Client: An aspartate sits in a loop just past one of my target's helices, facing an antibody Fv. The target is an aminotransferase class III-fold pyridoxal phosphate-dependent enzyme from Gammaproteobacteria, possibly just one domain of it.

The target sequence is: ANIKRIEQQLSQYLTPLSQLDYVADVRVLGAIGVVELTFNVDMKTLQQQFVDRGIWIRPFGKLVYVMPPYVITQQKLSDLLEQLVDVVKTLQGAH

The starting Fv is: VH: QVQLQQPGSELVRPGASVKLSCKASGYTIINLLIHWVKQRPGQGLEWIGNIRPVKDKTNYNEKFKRKATLTVDTSSNTAYMELSSLTSEDSAVYFCTVLSRDYWGQGTSVTVSS VL: DVVMTQTPLSLPVSLGDQASISCRSSQSFLYSYALSFFHWYLQKPGQSPKLLIYKASELASGVPDRFSGSGSGTDFTLKISRVEAEDLGVYFCSQSLKNPITFGGGTKLEIK

Predicted complex (target, then binder):
């Protein structure tokens, strides 16, 4: 039940990112979201932006993994995902 | 800056097919998300679909899924849309566009006439 | 499909008038991230559409500040404080939050 809610929230927030040029794909399975970019992630710069916003994610190559804890509340997950979307959208200006 | 070059017009007969081109310059097309939009006089804009060449992925508006086929030739940096089984309802201007960057071709006017 | 309904369909004005165009969406843009996928375009005669306003209220590059956009939820408004000749054309709202991408039916801004 909690996993299904998290999956629905991940899909709602992440899927529209596929409309961005530099987002090659978005995949959601259970409580795991993956945003695939068209370029390699600058781990140091991107991680600092997420730390500055209090978001914990794991970049790897072109992939940005989002793995919220199963106990995360609906509101906290929404807040996290809004901040993640903001960070991903700032990457457009870098290109 | 990306430029999208489309031929100005195509005159075709009913029942035939036409393949419309959209040549990108200033950027490699494999890294773009190319959309196609139909505009009939007085009917506004209709999204046909898009293609993401880096993933070889297409998305179609269900209304156009049996009408349009989207492809890309990366060696010529050109996107294509083929329209099949043409009728008078297909007479329109067809734009290719990279919506996220606001780059639009000038449109191809397709006229389906006996 | 998300239906985008514009009013009015035709808006005759005199130069210098204020103009207002409404767009109603069949689905709500309740969360701030969703507004990133609501846009206004202007299509001048004989030209391709051009982005005018993005994120519901942000002016595209080169767009004069007599244009403004506002709205949330299902109701959005574009305003022109003083219409100039270069503003004439057809205005479209659009959403790219859900496929298929959809456009409003258009509002033709014209001199009366």
């Amino acid at each position: 039940a909690n996993i299904k809610r998290i999956e629905q929230q991940l899909s709602q927030y992440l899927t529209p990112l596929s409309q961005l040029d530099y987002v090659a794909d978005v995949r959601v399975l259970g409580a795991i979201g993956v945003v695939e970019l068209t370029f390699n992630v600058d781990m140091k710069t991107l991680q600092q932006q997420f730390v500055d916003r209090g978001i914990w994610i794991r970049p790897f190559g072109k992939l940005v993994y989002v793995m919220p804890p199963y106990v995360i509340t609906q509101q906290k997950l929404s807040d996290l995902l809004e901040q993640l979307v903001d960070v991903v959208k700032t990457l457009q200006g870098a290109h | 800056q990306v430029q999208l070059q489309q031929p100005g017009s195509e005159l075709v007969r009913p029942g035939a097919s036409v393949k419309l081109s959209c040549k990108a310059s200033g950027y490699t097309i494999i890294n773009l998300l190319i959309h196609w939009v139909k505009q009939r006089p007085g009917q506004g804009l209709e999204w046909i679909g898009n293609i993401r060449p880096v993933k070889d992925k297409t998305n179609y508006n269900e209304k156009f899924k049996r009408k349009a086929t989207l492809t890309v030739d990366t060696s010529s940096n050109t996107a294509y849309m083929e329209l099949s089984s043409l009728t008078s309802e297909d007479s329109a201007v067809y734009f290719c566009t990279v919506l996220s960057r606001d780059y639009w071709g000038q449109g191809t006017s397709v006229t389906v006439s006996s | 499909d998300v239906v985008m309904t514009q009013t009015p369909l035709s808006l005759p004005v005199s130069l210098g008038d204020q103009a207002s165009i409404s767009c109603r969406s069949s689905q709500s843009f309740l969360y701030s991230y969703a507004l990133s996928f609501f846009h206004w375009y202007l299509q001048k005669p004989g030209q391709s559409p051009k982005l005018l306003i993005y994120k519901a209220s942000e002016l595209a590059s080169g767009v004069p500040d007599r244009f403004s956009g506002s709205g949330s939820g299902t109701d959005f408004t574009l305003k022109i404080s003083r219409v100039e000749a270069e503003d004439l054309g057809v205005y479209f709202c659009s959403q790219s939050l859900k496929n298929p991408i959809t456009f409003g039916g258009g509002t033709k801004l014209e001199i009366k």

How should I read the results?

Consultant: Every complex here is a computed model, and every binding outcome is a prediction drawn from it, not a measurement. Numbering is sequential along each chain, with no antibody scheme, and your aspartate is target Asp21. Each step is made on the running best and compared with it.

Client: The first step pairs heavy-chain L32R with light-chain F37I. The leucine grazes target Asp21, and the phenylalanine rests on target Pro16. What happens?

Consultant: The pair scores far below the starting design, which stays. No reliable binding pose emerges, so contacts cannot tell us which mutation is responsible.

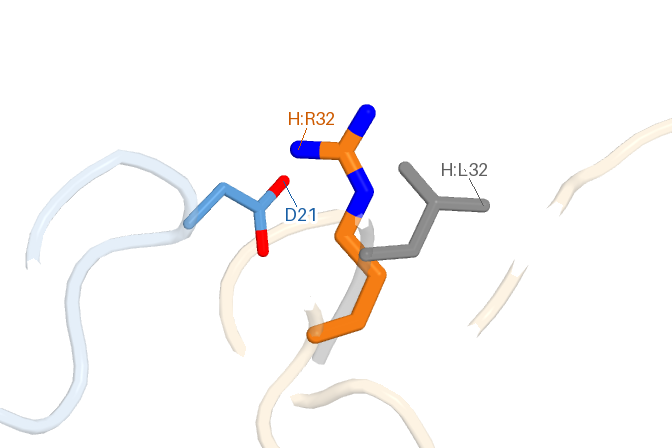
Heavy-chain L32R is shown by target Asp21, with the old side chain gray, the new one orange and the target blue. These views use one predicted model apiece and draw its polar contacts as dashes; the text goes by what most predictions agree on, which may be fewer bonds.

Client: What about heavy-chain V54I, at the edge of target Ala24, with light-chain F37W, again over target Pro16?

Consultant: Predicted affinity is higher, and both mutations enter the running best. The isoleucine still only brushes Ala24, but the tryptophan spreads across target Pro16, Leu17, Leu20 and Lys89. Heavy-chain Leu33 and Val98 also settle against target Asp21, and heavy-chain Ser100 against target Leu20. The larger ring plausibly covers this mostly nonpolar patch better, though its effect is not isolated.

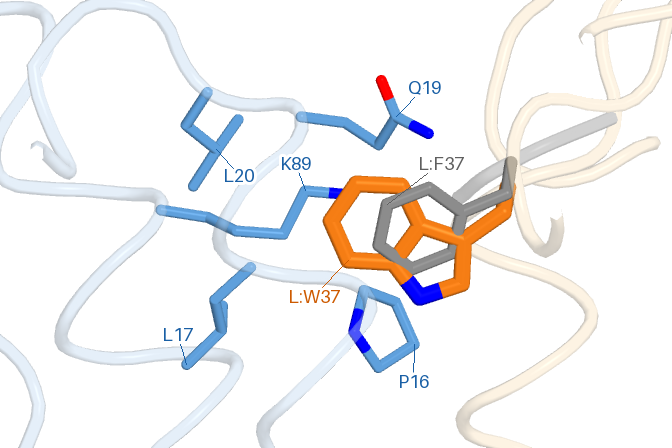
Light-chain F37W is shown with target Pro16, Leu17, Gln19, Leu20 and Lys89.

Client: Heavy-chain Arg52 hydrogen-bonds to the target backbone at Ser18, Leu20, Asp21, Val23 and Ala24, while light-chain Tyr31 skims target Gln12. How do heavy-chain R52W and light-chain Y31S fare?

Consultant: The calculation strongly disfavors them, and they are dropped. The Fv has no dependable placement. Tryptophan probably cannot replace arginine's fan of hydrogen-bond donors, although the serine may contribute.

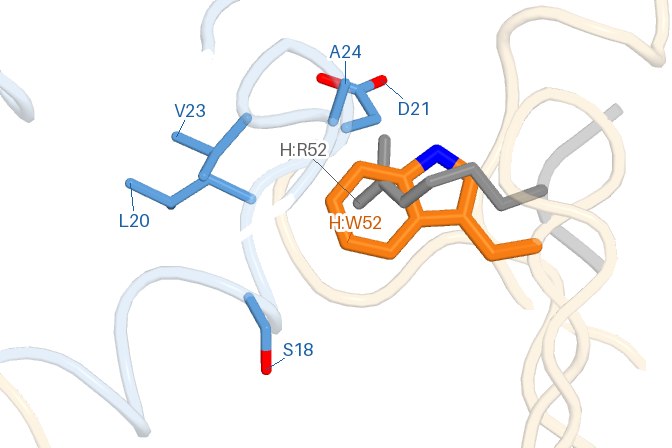
Heavy-chain R52W is shown with target Ser18, Leu20, Asp21, Val23 and Ala24.

Client: And light-chain Y33I with W37V? The tyrosine bonds to target Gln12 and lies against it and Tyr13, and the tryptophan covers the target's Pro16 patch.

Consultant: That step is predicted to destabilize the complex and is not kept. The isoleucine meets Pro16, the valine hardly reaches it, and light-chain Ser36 loses its backbone hydrogen bond to target Lys89. The smaller side chains likely leave the helix less covered.

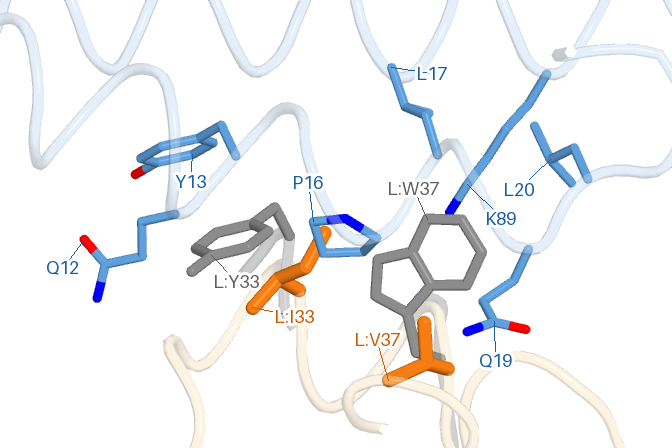
Light-chain Y33I and W37V appear with target residues including Gln12, Tyr13, Pro16 and Lys89.

Client: Heavy-chain Asn31 has only glancing contact with target Asp21 and Thr38. What does N31K do?

Consultant: Predicted affinity is essentially unchanged, so the running best stands. The lysine stays just as peripheral, forming no salt bridge.

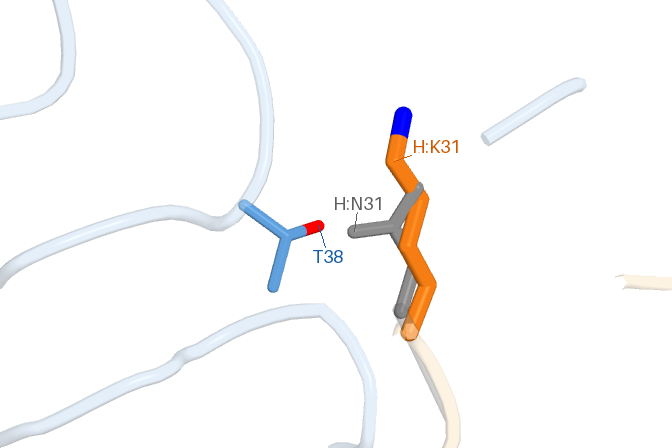
Heavy-chain N31K is shown near target Thr38.

Client: Then come heavy-chain R101S and light-chain S36A. The arginine forms a salt bridge with target Asp21 and bonds to the backbone of target His95, and the serine lies against target Lys89.

Consultant: They score about level with the running best and are not adopted. The new serine hydrogen-bonds to Asp21, perhaps offsetting the lost bridge. Alanine keeps both the packing and the backbone bond to Lys89, neither of which needs a hydroxyl.

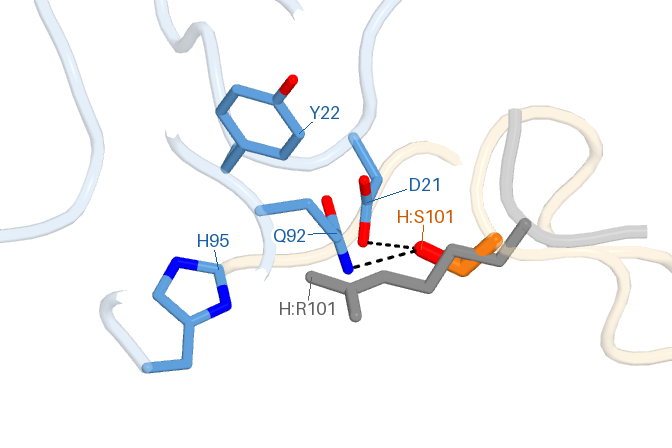
Heavy-chain R101S appears with target Asp21, Tyr22, Gln92 and His95.

Client: Suppose heavy-chain N31K, beside target Asp21 and Thr38, comes with light-chain Y31Q, where the tyrosine skims target Gln12?

Consultant: This combination is favored by the calculation, and both carry forward. The lysine's contacts remain faint, as do the glutamine's with target Gln12 and Tyr13. Since N31K alone is neutral, the gain seems to come from the glutamine or the pairing, but the contacts do not explain it.

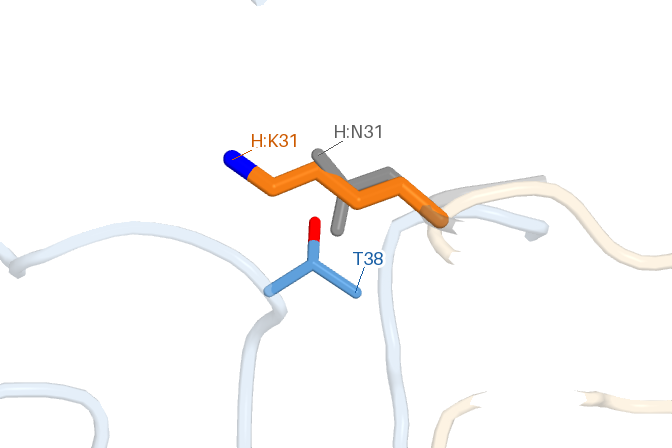
Heavy-chain N31K is drawn beside target Thr38.

Client: Heavy-chain Ser100 touches target Leu20 and hydrogen-bonds to target Asp21 and Gln92, and light-chain Ser36 holds target Lys89. What of heavy-chain S100K with light-chain S36W?

Consultant: Predicted affinity is much lower, so neither stays. The lysine retains only the Leu20 contact, the tryptophan lies on target Val85 and Lys89 without the backbone bond, and light-chain Asn99 releases target Gln19. The lost hydrogen bonds probably outweigh a salt bridge gained between heavy-chain Lys57 and target Asp25.

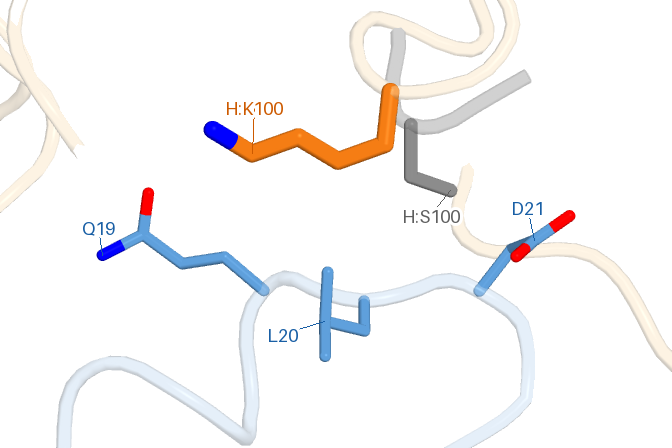
Heavy-chain S100K is shown with target Gln19, Leu20 and Asp21.

Client: Light-chain Ser96 bonds through its backbone to target Gln19. Does S96Y matter?

Consultant: The calculation has no real preference, and serine remains. Tyrosine makes the same backbone bond, which presumably depends little on the side chain.

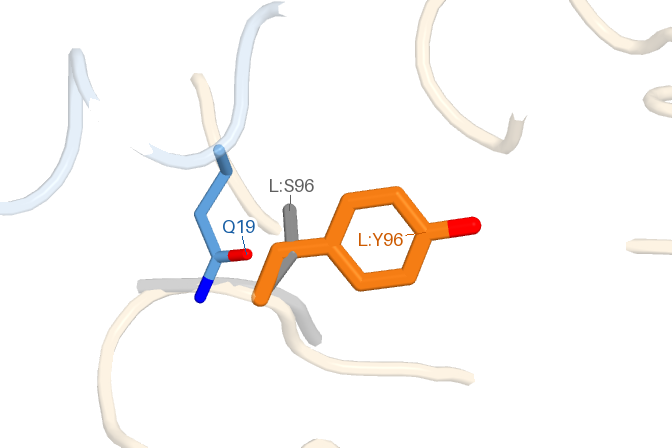
Light-chain S96Y is drawn beside target Gln19.

Client: How about heavy-chain L32N with light-chain L97D? The first leucine grazes target Asp21, and the second sits on target Pro16.

Consultant: They score far below the running best and are discarded. The asparagine gains a hydrogen bond to Asp21, but the aspartate nearly loses Pro16, and the packing of heavy-chain Leu33, Val98 and Ser100 on target Asp21 and Leu20 disappears. A charge likely suits the nonpolar proline poorly, though either mutation could be costly.

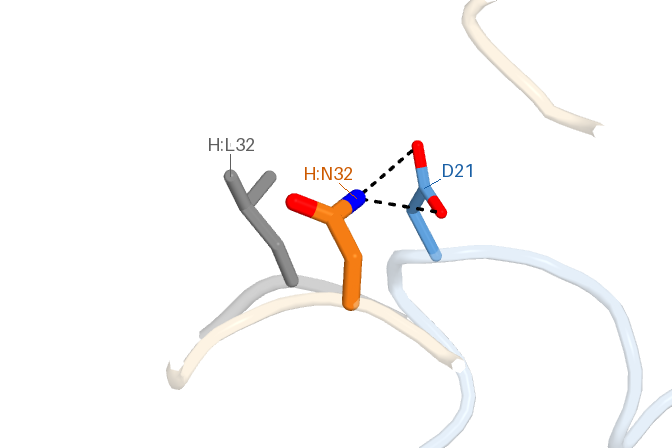
Heavy-chain L32N is shown beside target Asp21.

Client: Next are heavy-chain R52E, at the arginine bonding to the target loop's backbone, and light-chain N99E, at the asparagine bonding to target Gln19.

Consultant: These are predicted to destabilize the complex greatly and are left behind. No trustworthy pose is found. Glutamate cannot donate hydrogen bonds to backbone carbonyls, which may be part of the reason.

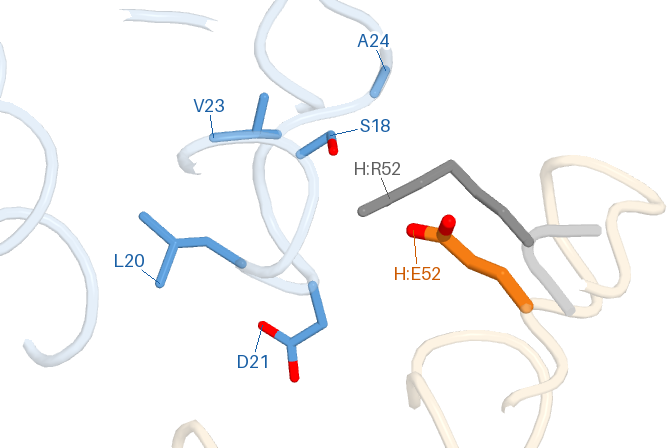
Heavy-chain R52E appears with target Ser18, Leu20, Asp21, Val23 and Ala24.

Client: What if that loop-binding arginine takes heavy-chain R52K, alongside light-chain Q31D at the fringe of target Gln12 and Tyr13?

Consultant: Predicted affinity is far lower, and the running best holds. Lysine bonds to the target backbone at Ser18, Leu20 and Val23 but misses Asp21, and the new aspartate lies near target Glu82. Heavy-chain Ser100 also loses its bond to the Asp21 backbone, and light-chain Tyr33 its hold on Gln12. Both the thinner bonding and charge repulsion could matter.

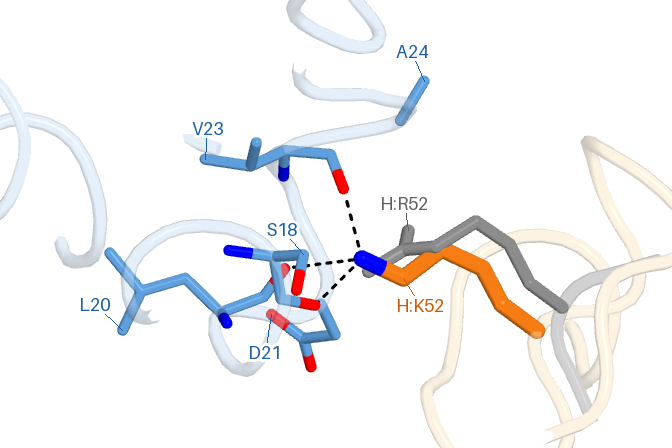
Heavy-chain R52K is drawn with target Ser18, Leu20, Asp21, Val23 and Ala24.

Client: And heavy-chain R52D alone, facing the same stretch of target backbone?

Consultant: It is heavily disfavored by the calculation and set aside. The model settles on no convincing pose. This mutation isolates the position, and a short acidic side chain is presumably a poor partner for carbonyl oxygens.

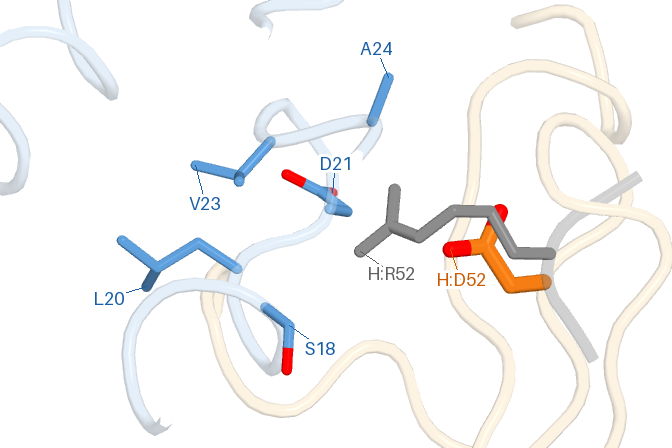
Heavy-chain R52D is shown with target Ser18, Leu20, Asp21, Val23 and Ala24.

Client: What follows from heavy-chain L32M and R52L, replacing the light touch on target Asp21 and the bonds to the loop?

Consultant: The design scores far below the running best, which is retained. Methionine finds no lasting contact, leucine merely leans on target Ala24, and light-chain Ser96 loses its bond to target Gln19. Nonpolar contact apparently cannot stand in for arginine's hydrogen bonds.

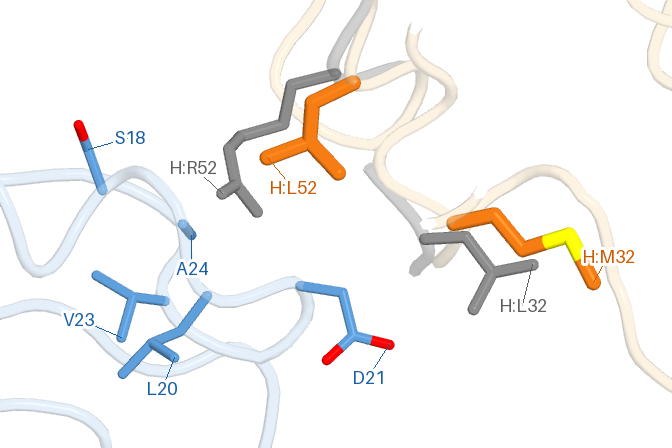
Heavy-chain R52L and L32M appear with target Ser18, Leu20, Asp21, Val23 and Ala24.

Client: Heavy-chain Leu33 rests on target Gln19 and Asp21, and heavy-chain Arg101 engages target Asp21, Gln92 and His95. How do L33I and R101K do?

Consultant: Predicted affinity is lower, so both are dropped. Isoleucine keeps only Gln19, and lysine only the Asp21 salt bridge. Heavy-chain Val98 and Ser100 lose packing, and heavy-chain Arg52 loses its bond to target Ser18. Shape seems to matter here even when the chemistry is conserved.

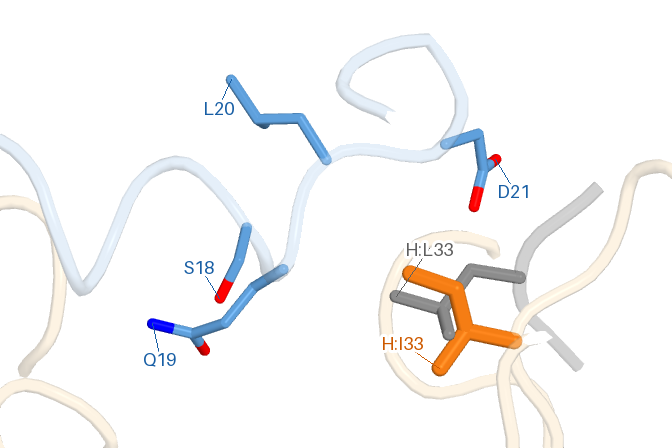
Heavy-chain L33I is shown with target Ser18, Gln19, Leu20 and Asp21.

Client: Heavy-chain His35 scarcely reaches target Gln19. What does H35K bring?

Consultant: It is predicted to stabilize the complex and joins the running best. The lysine hydrogen-bonds to Gln19, probably because its longer, flexible side chain brings a donor within reach of the amide.

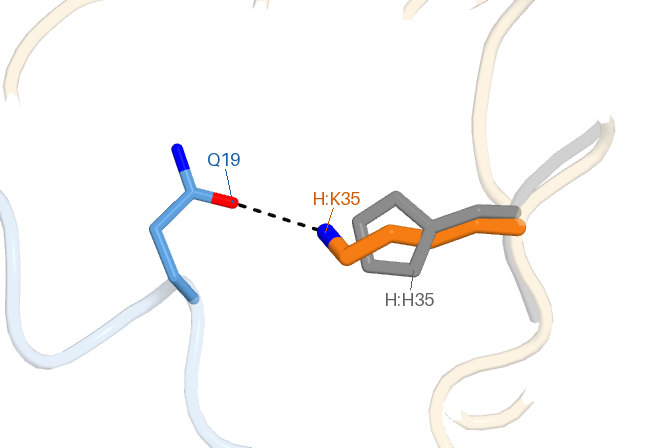
Heavy-chain H35K is drawn beside target Gln19.

Client: And heavy-chain L32Y with S100R? The leucine grazes target Asp21, while the serine bonds to that residue's side chain and backbone and touches target Leu20.

Consultant: The calculation strongly disfavors the pair, and it is not kept. Tyrosine lies against Asp21 and arginine against Leu20, but the serine's bonds vanish, as does a salt bridge from light-chain Lys55 to target Asp86. As with S100K, a long side chain may not fit, though neither mutation is seen alone.

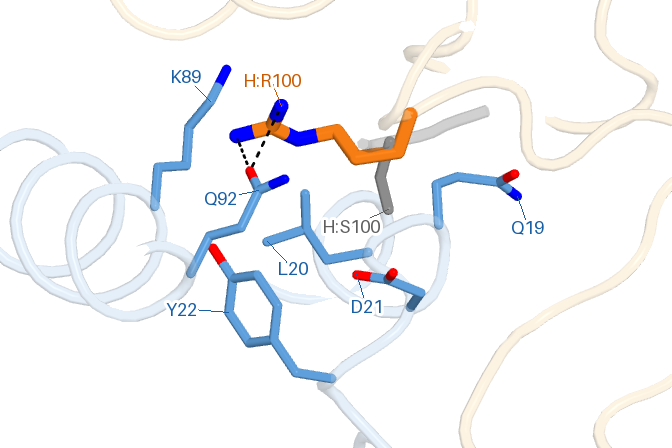
Heavy-chain S100R appears with target residues including Leu20, Asp21, Lys89 and Gln92.

Client: Which design is best overall?

Consultant: The one carrying heavy-chain N31K, H35K and V54I with light-chain Y31Q and F37W. It scores far above the start, and its interface is modeled with confidence.

Its sequence is: VH: QVQLQQPGSELVRPGASVKLSCKASGYTIIKLLIKWVKQRPGQGLEWIGNIRPIKDKTNYNEKFKRKATLTVDTSSNTAYMELSSLTSEDSAVYFCTVLSRDYWGQGTSVTVSS VL: DVVMTQTPLSLPVSLGDQASISCRSSQSFLQSYALSWFHWYLQKPGQSPKLLIYKASELASGVPDRFSGSGSGTDFTLKISRVEAEDLGVYFCSQSLKNPITFGGGTKLEIK

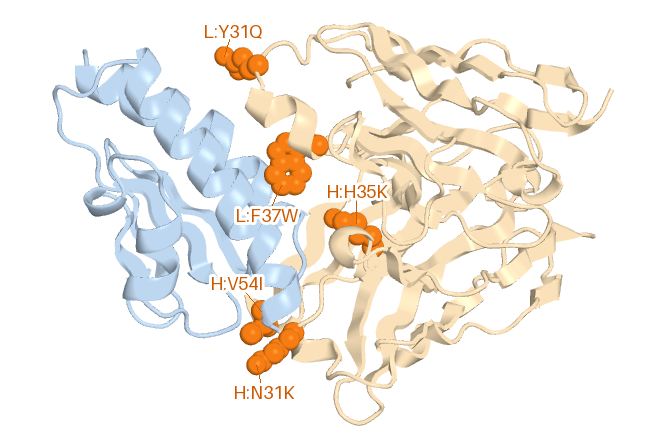
The final complex shows the target in pale blue and the binder in pale orange, with side chains that differ from the start as orange spheres.

Client: So what does this target want from a binder?

Consultant: Around the target's Asp21 loop, the predictions favor heavy-chain Arg52 donating hydrogen bonds to the backbone, a small polar heavy-chain Ser100, and nonpolar packing from heavy-chain Leu33. Heavy-chain Arg101 pairs with Asp21, although serine is tolerated there alongside light-chain S36A. For target Gln19, they favor a donor with reach, heavy-chain Lys35.

Along the target helix bearing Gln12 and Pro16, they favor broad aromatic and nonpolar cover from light-chain Tyr33, Trp37 and Leu97, with a neutral light-chain Gln31, which bonds to Gln12 in the final model.

They argue against replacing heavy-chain Arg52 and, less certainly because those mutations come in pairs, against long basic residues at heavy-chain 100, smaller side chains at light-chain 33 and 37, and acidic ones facing target Pro16 or Glu82.